The target is the bacterial putative sulfur carrier protein TM_0983.

Target sequence: MAKYQVTKTLDVRGEVCPVPDVETKRALQNMKPGEILEVWIDYPMSKERIPETVKKLGHEVLEIEEVGPSEWKIYIKVK

Starting nanobody, numbered sequentially along its chain: QVQLVESGGGLVQPGGSLRLSCAASGFPFSNHVMNWVRQPPGKGLEWVSGITNGYNAPVYADSVEGRFTIIRDNDKKMVYLQMTSLKTEDTAVYYCAKDANRYVVDRRGNFDHEGQGTQVTVSS

In silico complex, binder last:
């Protein structure tokens, strides 16, 4: 059973600044309130920058899940 | 012009395995998310799996995770779906689908091109 009902999965592992941040913004533009974006990252700076960007855009960070060594999933609820 | 040709479907018993293939042409294959979607009898389209380009791991629907493996070969412009531990619920027409996106797998199954499909039937 999935913890969240994810609408879109953005996978930016293997990418560095600014790609993870830019692509997160782009994915959110086409989503509706209540939908959930799952962002897969492996760049530690993105763990900090993406939540900052998301909150500035008015969306909610539900969780940052560590899924392996230097791998995280960020769950974002669109407002 | 975009062409996606699926093959490898067939009749298998529960617990069996199949490997589906999709030959792609007419677009810069390595720049696009590729997906498998399926249509069970009498139902709508259901997203099964997607894979982005580059370093990225595949993404799966919960119902198939751990049983199915999506593989892409950019040199041959091929996408595969290795299916194992098949269940009767996996019976469907399976379609290879192209997305316009490089990074985003849309689990809703909204794609810009799909192939003609290949039938998979899991039955005793």
């Amino acid at each position: 059973m999935a913890k969240y009902q994810v609408t879109k999965t953005l996978d930016v592992r293997g990418e560095v600044c600014p790609v993870p941040d830019v692509e997160t913004k782009r994915a959110l533009q086409n989503m509706k309130p209540g939908e959930i974006l799952e962002v897969w990252i492996d760049y530690p700076m993105s763990k900090e920058r993406i939540p900052e960007t998301v909150k500035k855009l008015g969306h909610e960070v539900l969780e940052i899940e560590e899924v392996g060594p230097s791998e995280w999933k960020i769950y974002i609820k669109v407002k | 012009q975009v062409q996606l040709v699926e093959s490898g479907g067939g009749l298998v018993q529960p617990g069996g395995s199949l490997r589906l293939s999709c030959a792609a042409s007419g677009f810069p294959f390595s720049n696009h998310v590729m997906n498998w979607v399926r249509q069970p009898p009498g139902k709508g389209l259901e997203w099964v799996s997607g894979i982005t380009n580059g370093y990225n791991a595949p993404v799966y629907a919960d119902s198939v995770e751990g049983r199915f493996t999506i593989i892409r070969d950019n040199d041959k412009k091929m996408v595969y779906l290795q299916m194992t531990s098949l269940k009767t619920e996996d019976t469907a027409v399976y379609y290879c689908a192209k997305d316009a996106n490089r990074y985003v797998v849309d689990r809703r199954g909204n794609f810009d091109h799909e192939g003609q499909g290949t039938q998979v039937t899991v039955s005793s």

All structures and binding outcomes here are computed predictions, not measurements.

## Variant 1

Is p.Arg107Ser expected to increase the binder's affinity for the target?

Result: No, a decrease is expected. Binder Arg107 lies against target Val6 and Thr7, pairs backbones with Thr7, hydrogen-bonds to Thr9 and forms a salt bridge with Glu38. The serine variant has no reliable pose, but lost reach or charge may matter.

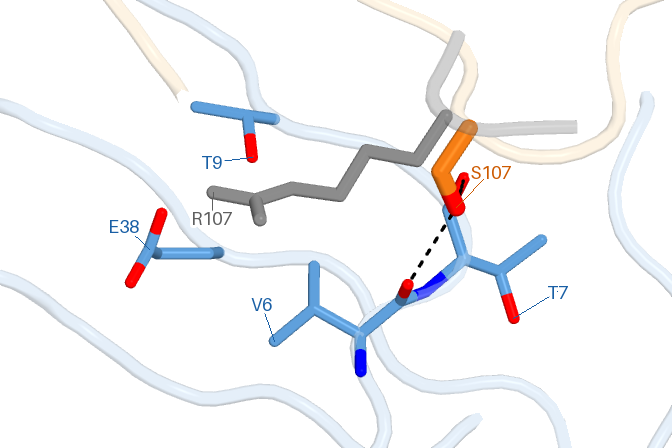
p.Arg107Ser is shown with the old side chain gray, the new one orange, and target Val6, Thr7, Thr9 and Glu38 blue. Each close-up shows one of several predicted models, with close polar atoms joined by dashes; the text counts only contacts that most of the models share.

## Variant 2

Does binding get worse or better with p.Arg107Gln?

Result: Worse, the prediction says, and the binder's placement is uncertain. Glutamine is longer than serine but also neutral, suggesting that polarity alone cannot replace arginine.

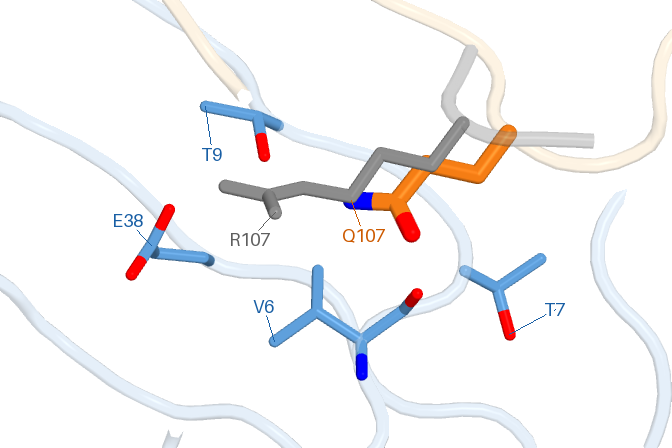
p.Arg107Gln is shown beside target Val6, Thr7, Thr9 and Glu38.

## Variant 3

Is p.Asn56Ile/p.Tyr103Trp a stronger binder?

Result: No, it is predicted to be far weaker, with no dependable pose. Binder Asn56 has no steady contact, whereas Tyr103 nestles against target Leu10, Val12, Glu15, Val19 and Glu23, hydrogen-bonding to Glu15 and the Asp11 backbone. Tryptophan may be too bulky there, though neither mutation is tested alone.

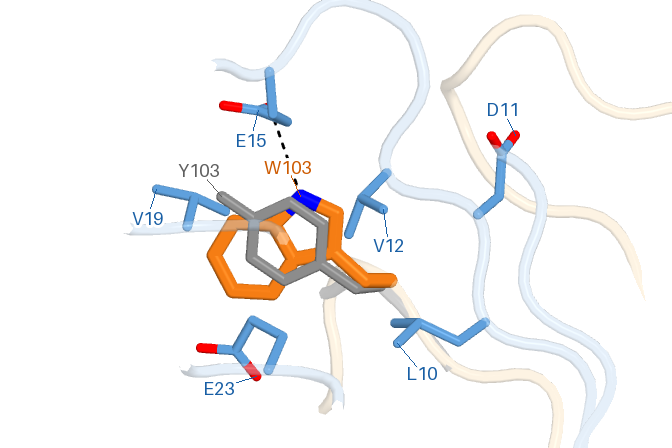
p.Tyr103Trp appears among target Leu10, Val12, Glu15, Val19 and Glu23.

## Variant 4

Is p.Asn56Arg/p.Val105Lys bad news for binding?

Result: Yes, predicted binding suffers greatly. Binder Val105 pairs backbones with target Thr9, an extended arrangement that branched side chains generally favor. Lysine may suit it less, but without a trustworthy pose either added charge could be responsible.

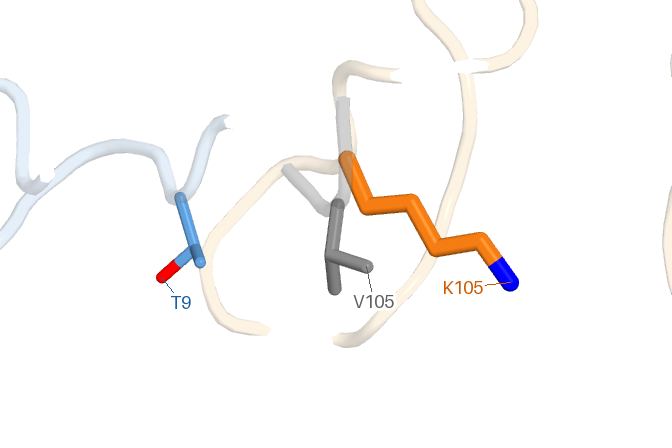
p.Val105Lys is shown beside target Thr9.

## Variant 5

Is p.Tyr103Thr/p.Val105Trp expected to raise affinity?

Result: No, a large decrease is expected, and no clear pose emerges. Threonine probably cannot cover the target surface around Leu10 and Val12 as tyrosine does, and tryptophan's bulk may add to the cost.

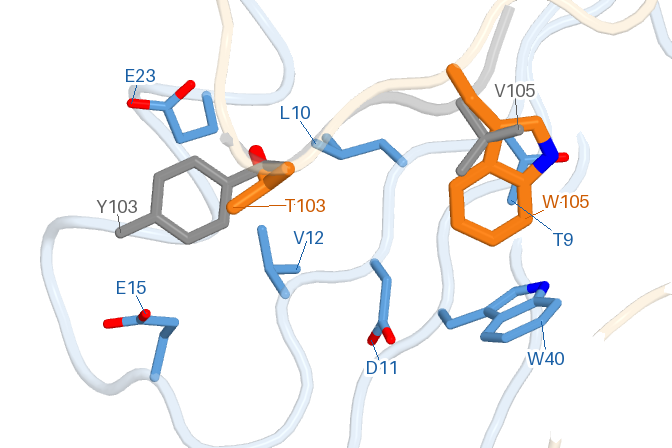
p.Tyr103Thr/p.Val105Trp appears with target Thr9, Leu10, Val12, Glu15 and Trp40.

## Variant 6

Does p.Ala57Leu make binding worse or better?

Result: Far better in the prediction, so this becomes the running best. Alanine only grazes target Asp11, Arg13 and Trp40, while leucine rests against Asp11 and Trp40, plausibly burying more nonpolar surface. Binder Arg107 also gains a hydrogen bond to the target Val6 backbone and loses its bonds to Thr9 and Glu38, which thus seem dispensable.

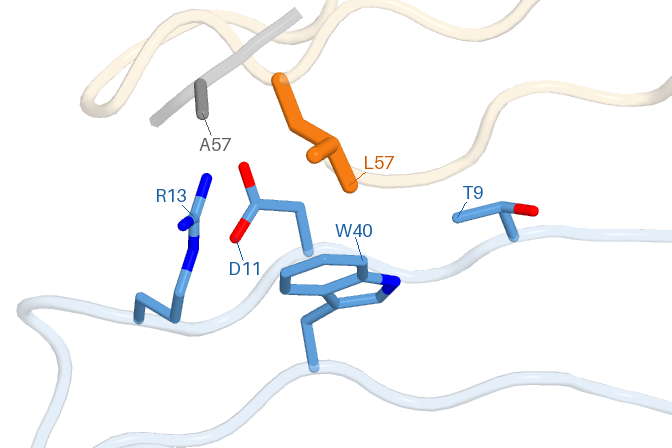
p.Ala57Leu is shown near target Thr9, Asp11, Arg13 and Trp40.

## Variant 7

Does p.Asn53Leu/p.Leu57Phe bind more strongly than the running best?

Result: No, it is modelled as far weaker and cannot be placed reliably. A rigid phenylalanine may fit poorly against target Trp40, or a greasy residue at binder position 53 may be unwelcome near charged target Asp11.

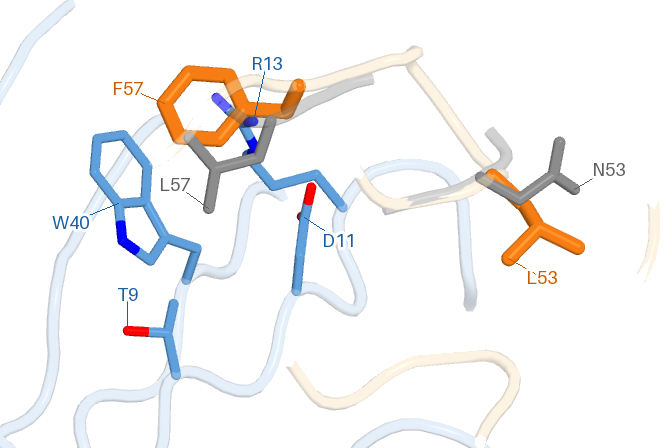
p.Asn53Leu/p.Leu57Phe appears with target Thr9, Asp11, Arg13 and Trp40.

## Variant 8

Does p.Tyr55Ser/p.Tyr103Ser hurt binding?

Result: Yes, computed binding falls sharply. Binder position 55 loses its packing against target Arg13 and Gly14, position 103 keeps only its backbone bond to target Asp11, and binder Arg107 loses its bond to target Val6. Removing both rings probably leaves too little surface buried.

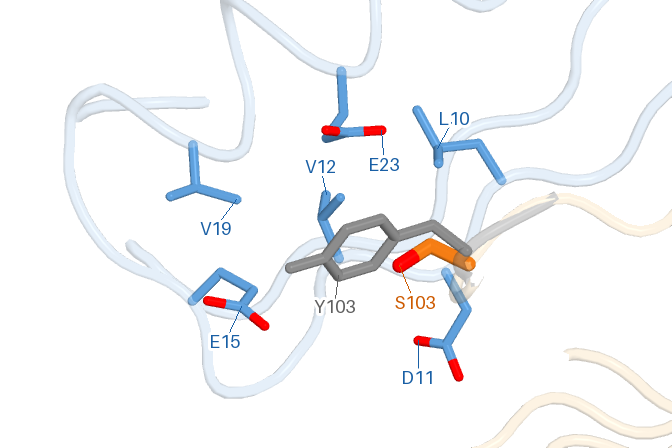
p.Tyr103Ser is shown among target Leu10, Asp11, Val12, Glu15, Val19 and Glu23.

## Variant 9

Should p.Asn53Gln/p.Tyr55Arg increase affinity?

Result: Yes, an increase is expected, and both mutations carry forward. Binder Gln53 hydrogen-bonds to the backbone of target Asp11, a residue that asparagine only brushes. Binder Arg55 gives up target Gly14, stays against Arg13 and forms salt bridges with Asp42 and Glu71. Either mutation could account for the gain.

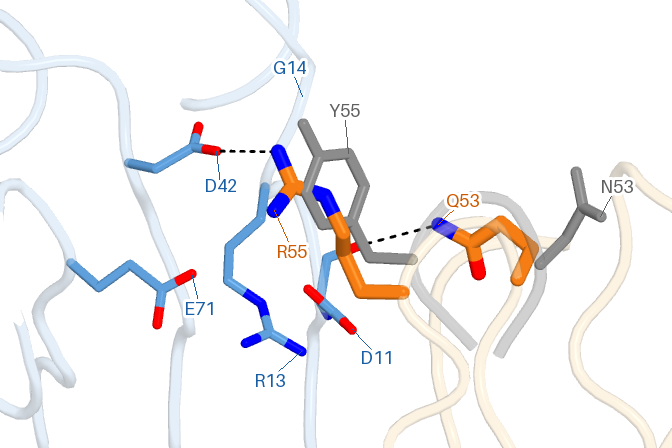
p.Asn53Gln/p.Tyr55Arg appears with target Asp11, Arg13, Gly14, Asp42 and Glu71.

## Variant 10

Is binding worse or better with p.Tyr103Ile/p.Val105Asp?

Result: Much worse, by prediction, with no credible pose. Isoleucine lacks tyrosine's ring and cannot offer a side-chain hydrogen bond to target Glu15, while aspartate may disfavor backbone pairing with target Thr9.

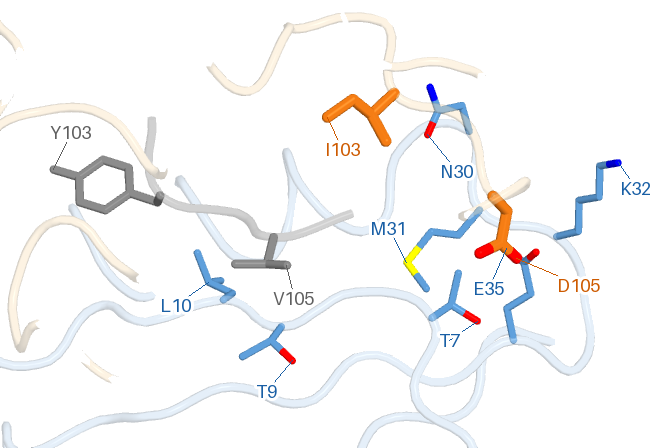
p.Tyr103Ile/p.Val105Asp is laid onto the earlier pose, with target Thr7, Thr9, Leu10, Asn30 and Glu35.

## Variant 11

Is p.Thr52Ser a stronger binder?

Result: No, it is predicted to bind about as well, and threonine stays. Both residues touch and hydrogen-bond to target Asp11, suggesting that the hydroxyl matters more than the methyl group.

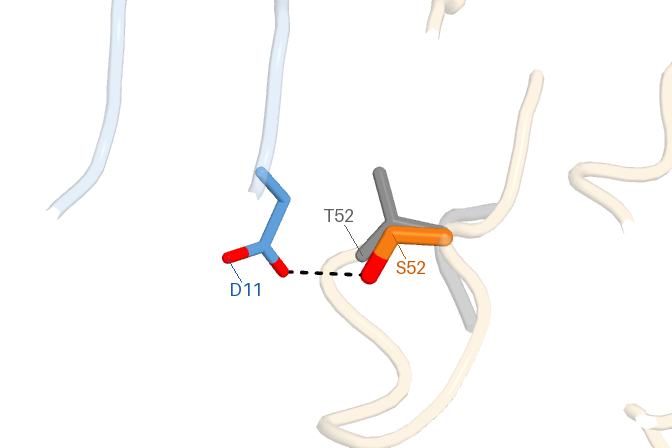
p.Thr52Ser is shown beside target Asp11.

## Variant 12

Is p.Tyr103Asn/p.Asp106Trp bad for binding?

Result: Yes, modelled binding suffers badly, and the pose is unresolved. Asparagine removes the broad ring, and tryptophan replaces an acidic residue lying against positively charged target Lys8. Either could be costly.

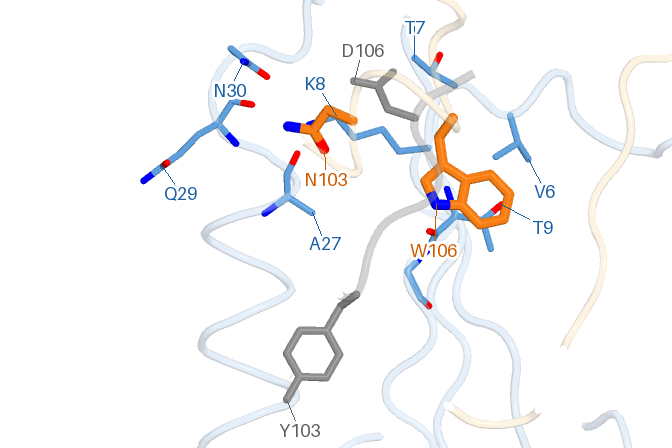
p.Tyr103Asn/p.Asp106Trp is overlaid on the earlier pose, with target Val6 through Leu10, Ala27, Gln29 and Asn30.

## Variant 13

Is p.Arg108Asn expected to improve affinity?

Result: No, a decrease is expected. Binder Arg108 contacts target Thr7, hydrogen-bonds to the Asn30 backbone and forms a salt bridge with Glu35, whereas asparagine merely skims Thr7. Removing a like charge near target Lys8, which now pairs with binder Asp106, apparently does not compensate.

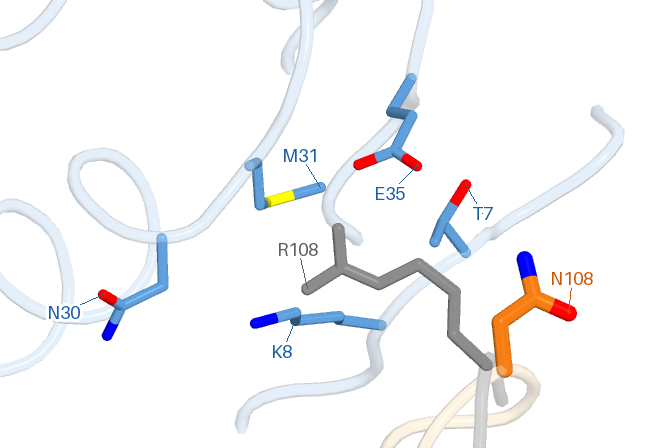
p.Arg108Asn appears with target Thr7, Lys8, Asn30 and Glu35.

## Variant 14

Does binding weaken or strengthen with p.Leu57Met/p.Tyr103His?

Result: It is predicted to weaken greatly. Methionine still meets target Trp40, and histidine keeps the hydrogen bonds to target Asp11 and Glu15 but no longer reaches Val19. These modest changes do not fully explain so large a drop.

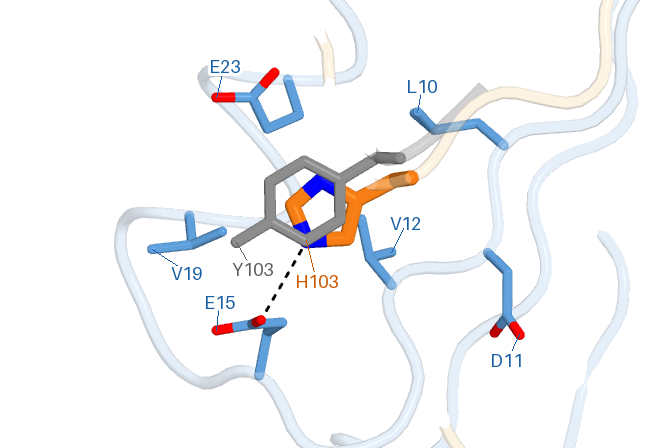
p.Tyr103His is shown among target Leu10, Asp11, Val12, Glu15, Val19 and Glu23.

## Variant 15

Does p.Gln53Ala/p.Val105Ile make a stronger binder?

Result: Yes, it is computed to be stronger and becomes the running best. Alanine gives up the bond to target Asp11, while isoleucine preserves backbone pairing with target Thr9. The contacts do not explain the gain, and neither mutation can be credited alone.

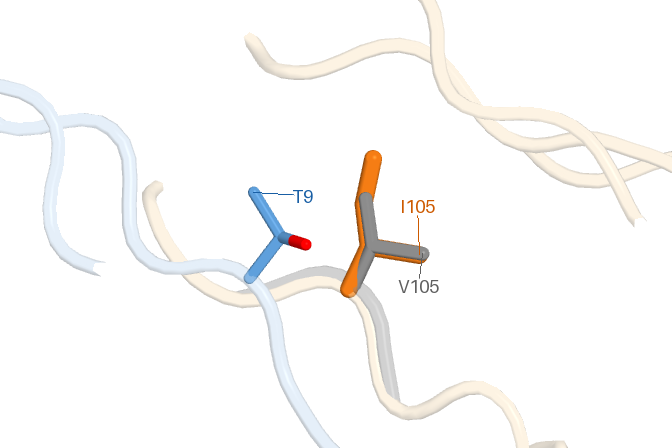
p.Val105Ile is shown beside target Thr9.

## Variant 16

Does p.Thr52Ala/p.Asp106Gly harm binding?

Result: Yes, predicted binding drops steeply. Alanine loses the hydrogen bond to target Asp11, and glycine trades contact with target Lys8 for a backbone bond to Thr9. The pose shifts, taking binder Leu57 off target Asp11 and Trp40, with binder Val59 meeting that tryptophan instead. A lost anchor or a looser backbone may be responsible.

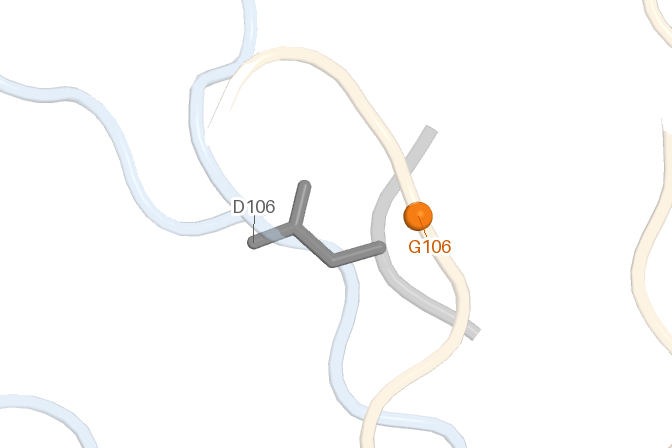
p.Asp106Gly is shown with the old binder laid onto the new pose and no target residue near enough to draw.

## Variant 17

Is higher affinity expected from p.Arg55Lys?

Result: No, essentially no change is expected, and arginine stays. Both residues lie against target Arg13 and make a backbone hydrogen bond to it. The earlier salt bridges are absent from the running best, and either long, basic side chain seems adequate.

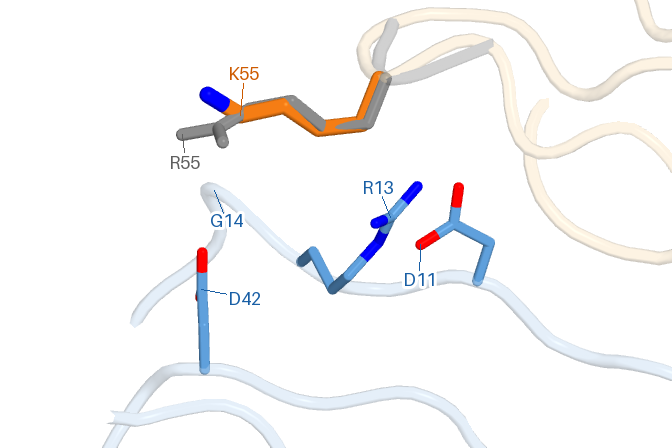
p.Arg55Lys appears with target Asp11, Arg13, Gly14 and Asp42.

## Variant 18

Does p.Arg107Tyr/p.Arg108His leave binding worse or better?

Result: Far worse, according to the prediction. Tyrosine adds contacts with target Lys8 and Thr9 but loses the hydrogen bond to Val6. Histidine hardly reaches target Thr7 and loses the Glu35 salt bridge. This agrees with the cost of replacing either arginine alone.

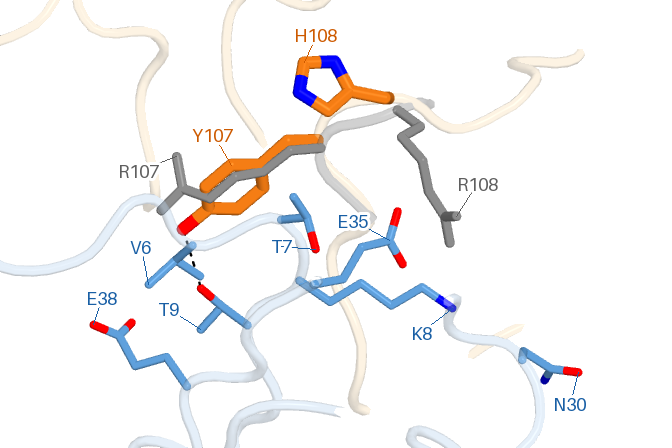
p.Arg107Tyr/p.Arg108His is shown with target Val6 through Thr9, Asn30, Glu35 and Glu38.

## Variant 19

Is p.Leu57Trp/p.Asp106Ser a stronger binder?

Result: No, it is predicted to be much weaker, with no settled pose. Tryptophan may crowd target Asp11, Arg13 and Trp40 where leucine fits, and serine may weaken the contact with target Lys8.

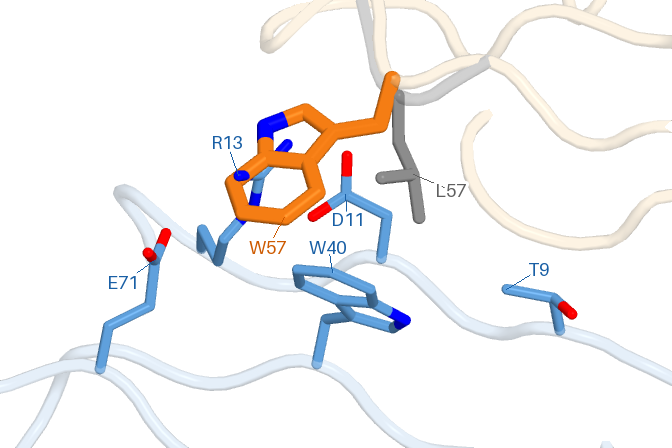
p.Leu57Trp is laid onto the earlier pose, near target Thr9, Asp11, Arg13, Trp40 and Glu71.

## The overall best

Variant 15, carrying p.Asn53Ala/p.Tyr55Arg/p.Ala57Leu/p.Val105Ile relative to the start, ranks highest. Its interface is confidently modelled, and its predicted binding is far better than that of the starting nanobody.

Final sequence: QVQLVESGGGLVQPGGSLRLSCAASGFPFSNHVMNWVRQPPGKGLEWVSGITAGRNLPVYADSVEGRFTIIRDNDKKMVYLQMTSLKTEDTAVYYCAKDANRYVIDRRGNFDHEGQGTQVTVSS

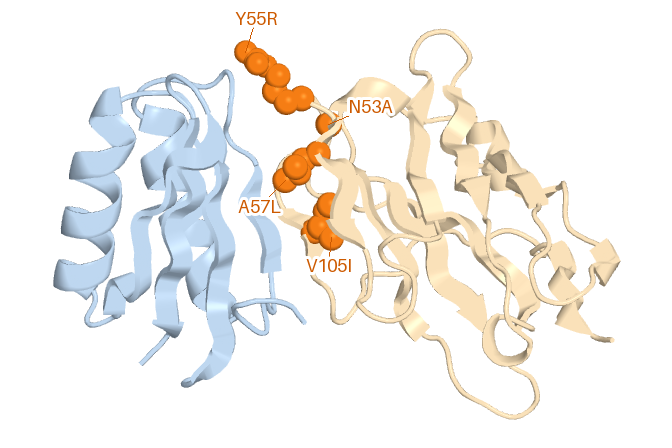
The whole complex shows the target in pale blue, the binder in pale orange and the side chains changed from the start as orange spheres.

## What does this target want from a binder?

The predictions favor a binder whose residues 103, 105 and 107 pair backbones with target Asp11, Thr9 and Thr7. Along that stretch, they favor Tyr103 covering target Leu10, Val12 and Val19 while bonding to Glu15, a branched isoleucine or valine at 105, and arginines at 107 and 108, the latter reaching target Glu35. Binder Val104 and Asp106 rest against target Lys8, though neither is tested alone.

Elsewhere on the binder, the clearest predicted gain is Leu57 against target Trp40. Position 52 suits a small hydroxyl side chain facing target Asp11, position 55 accepts arginine or lysine, and position 53 needs no steady contact.

The predictions argue against neutral replacements for binder Arg107 or Arg108. They also disfavor replacing Tyr103 or Asp106, aromatics at 57, and charged or very bulky residues at 105, although those warnings come only from paired mutations.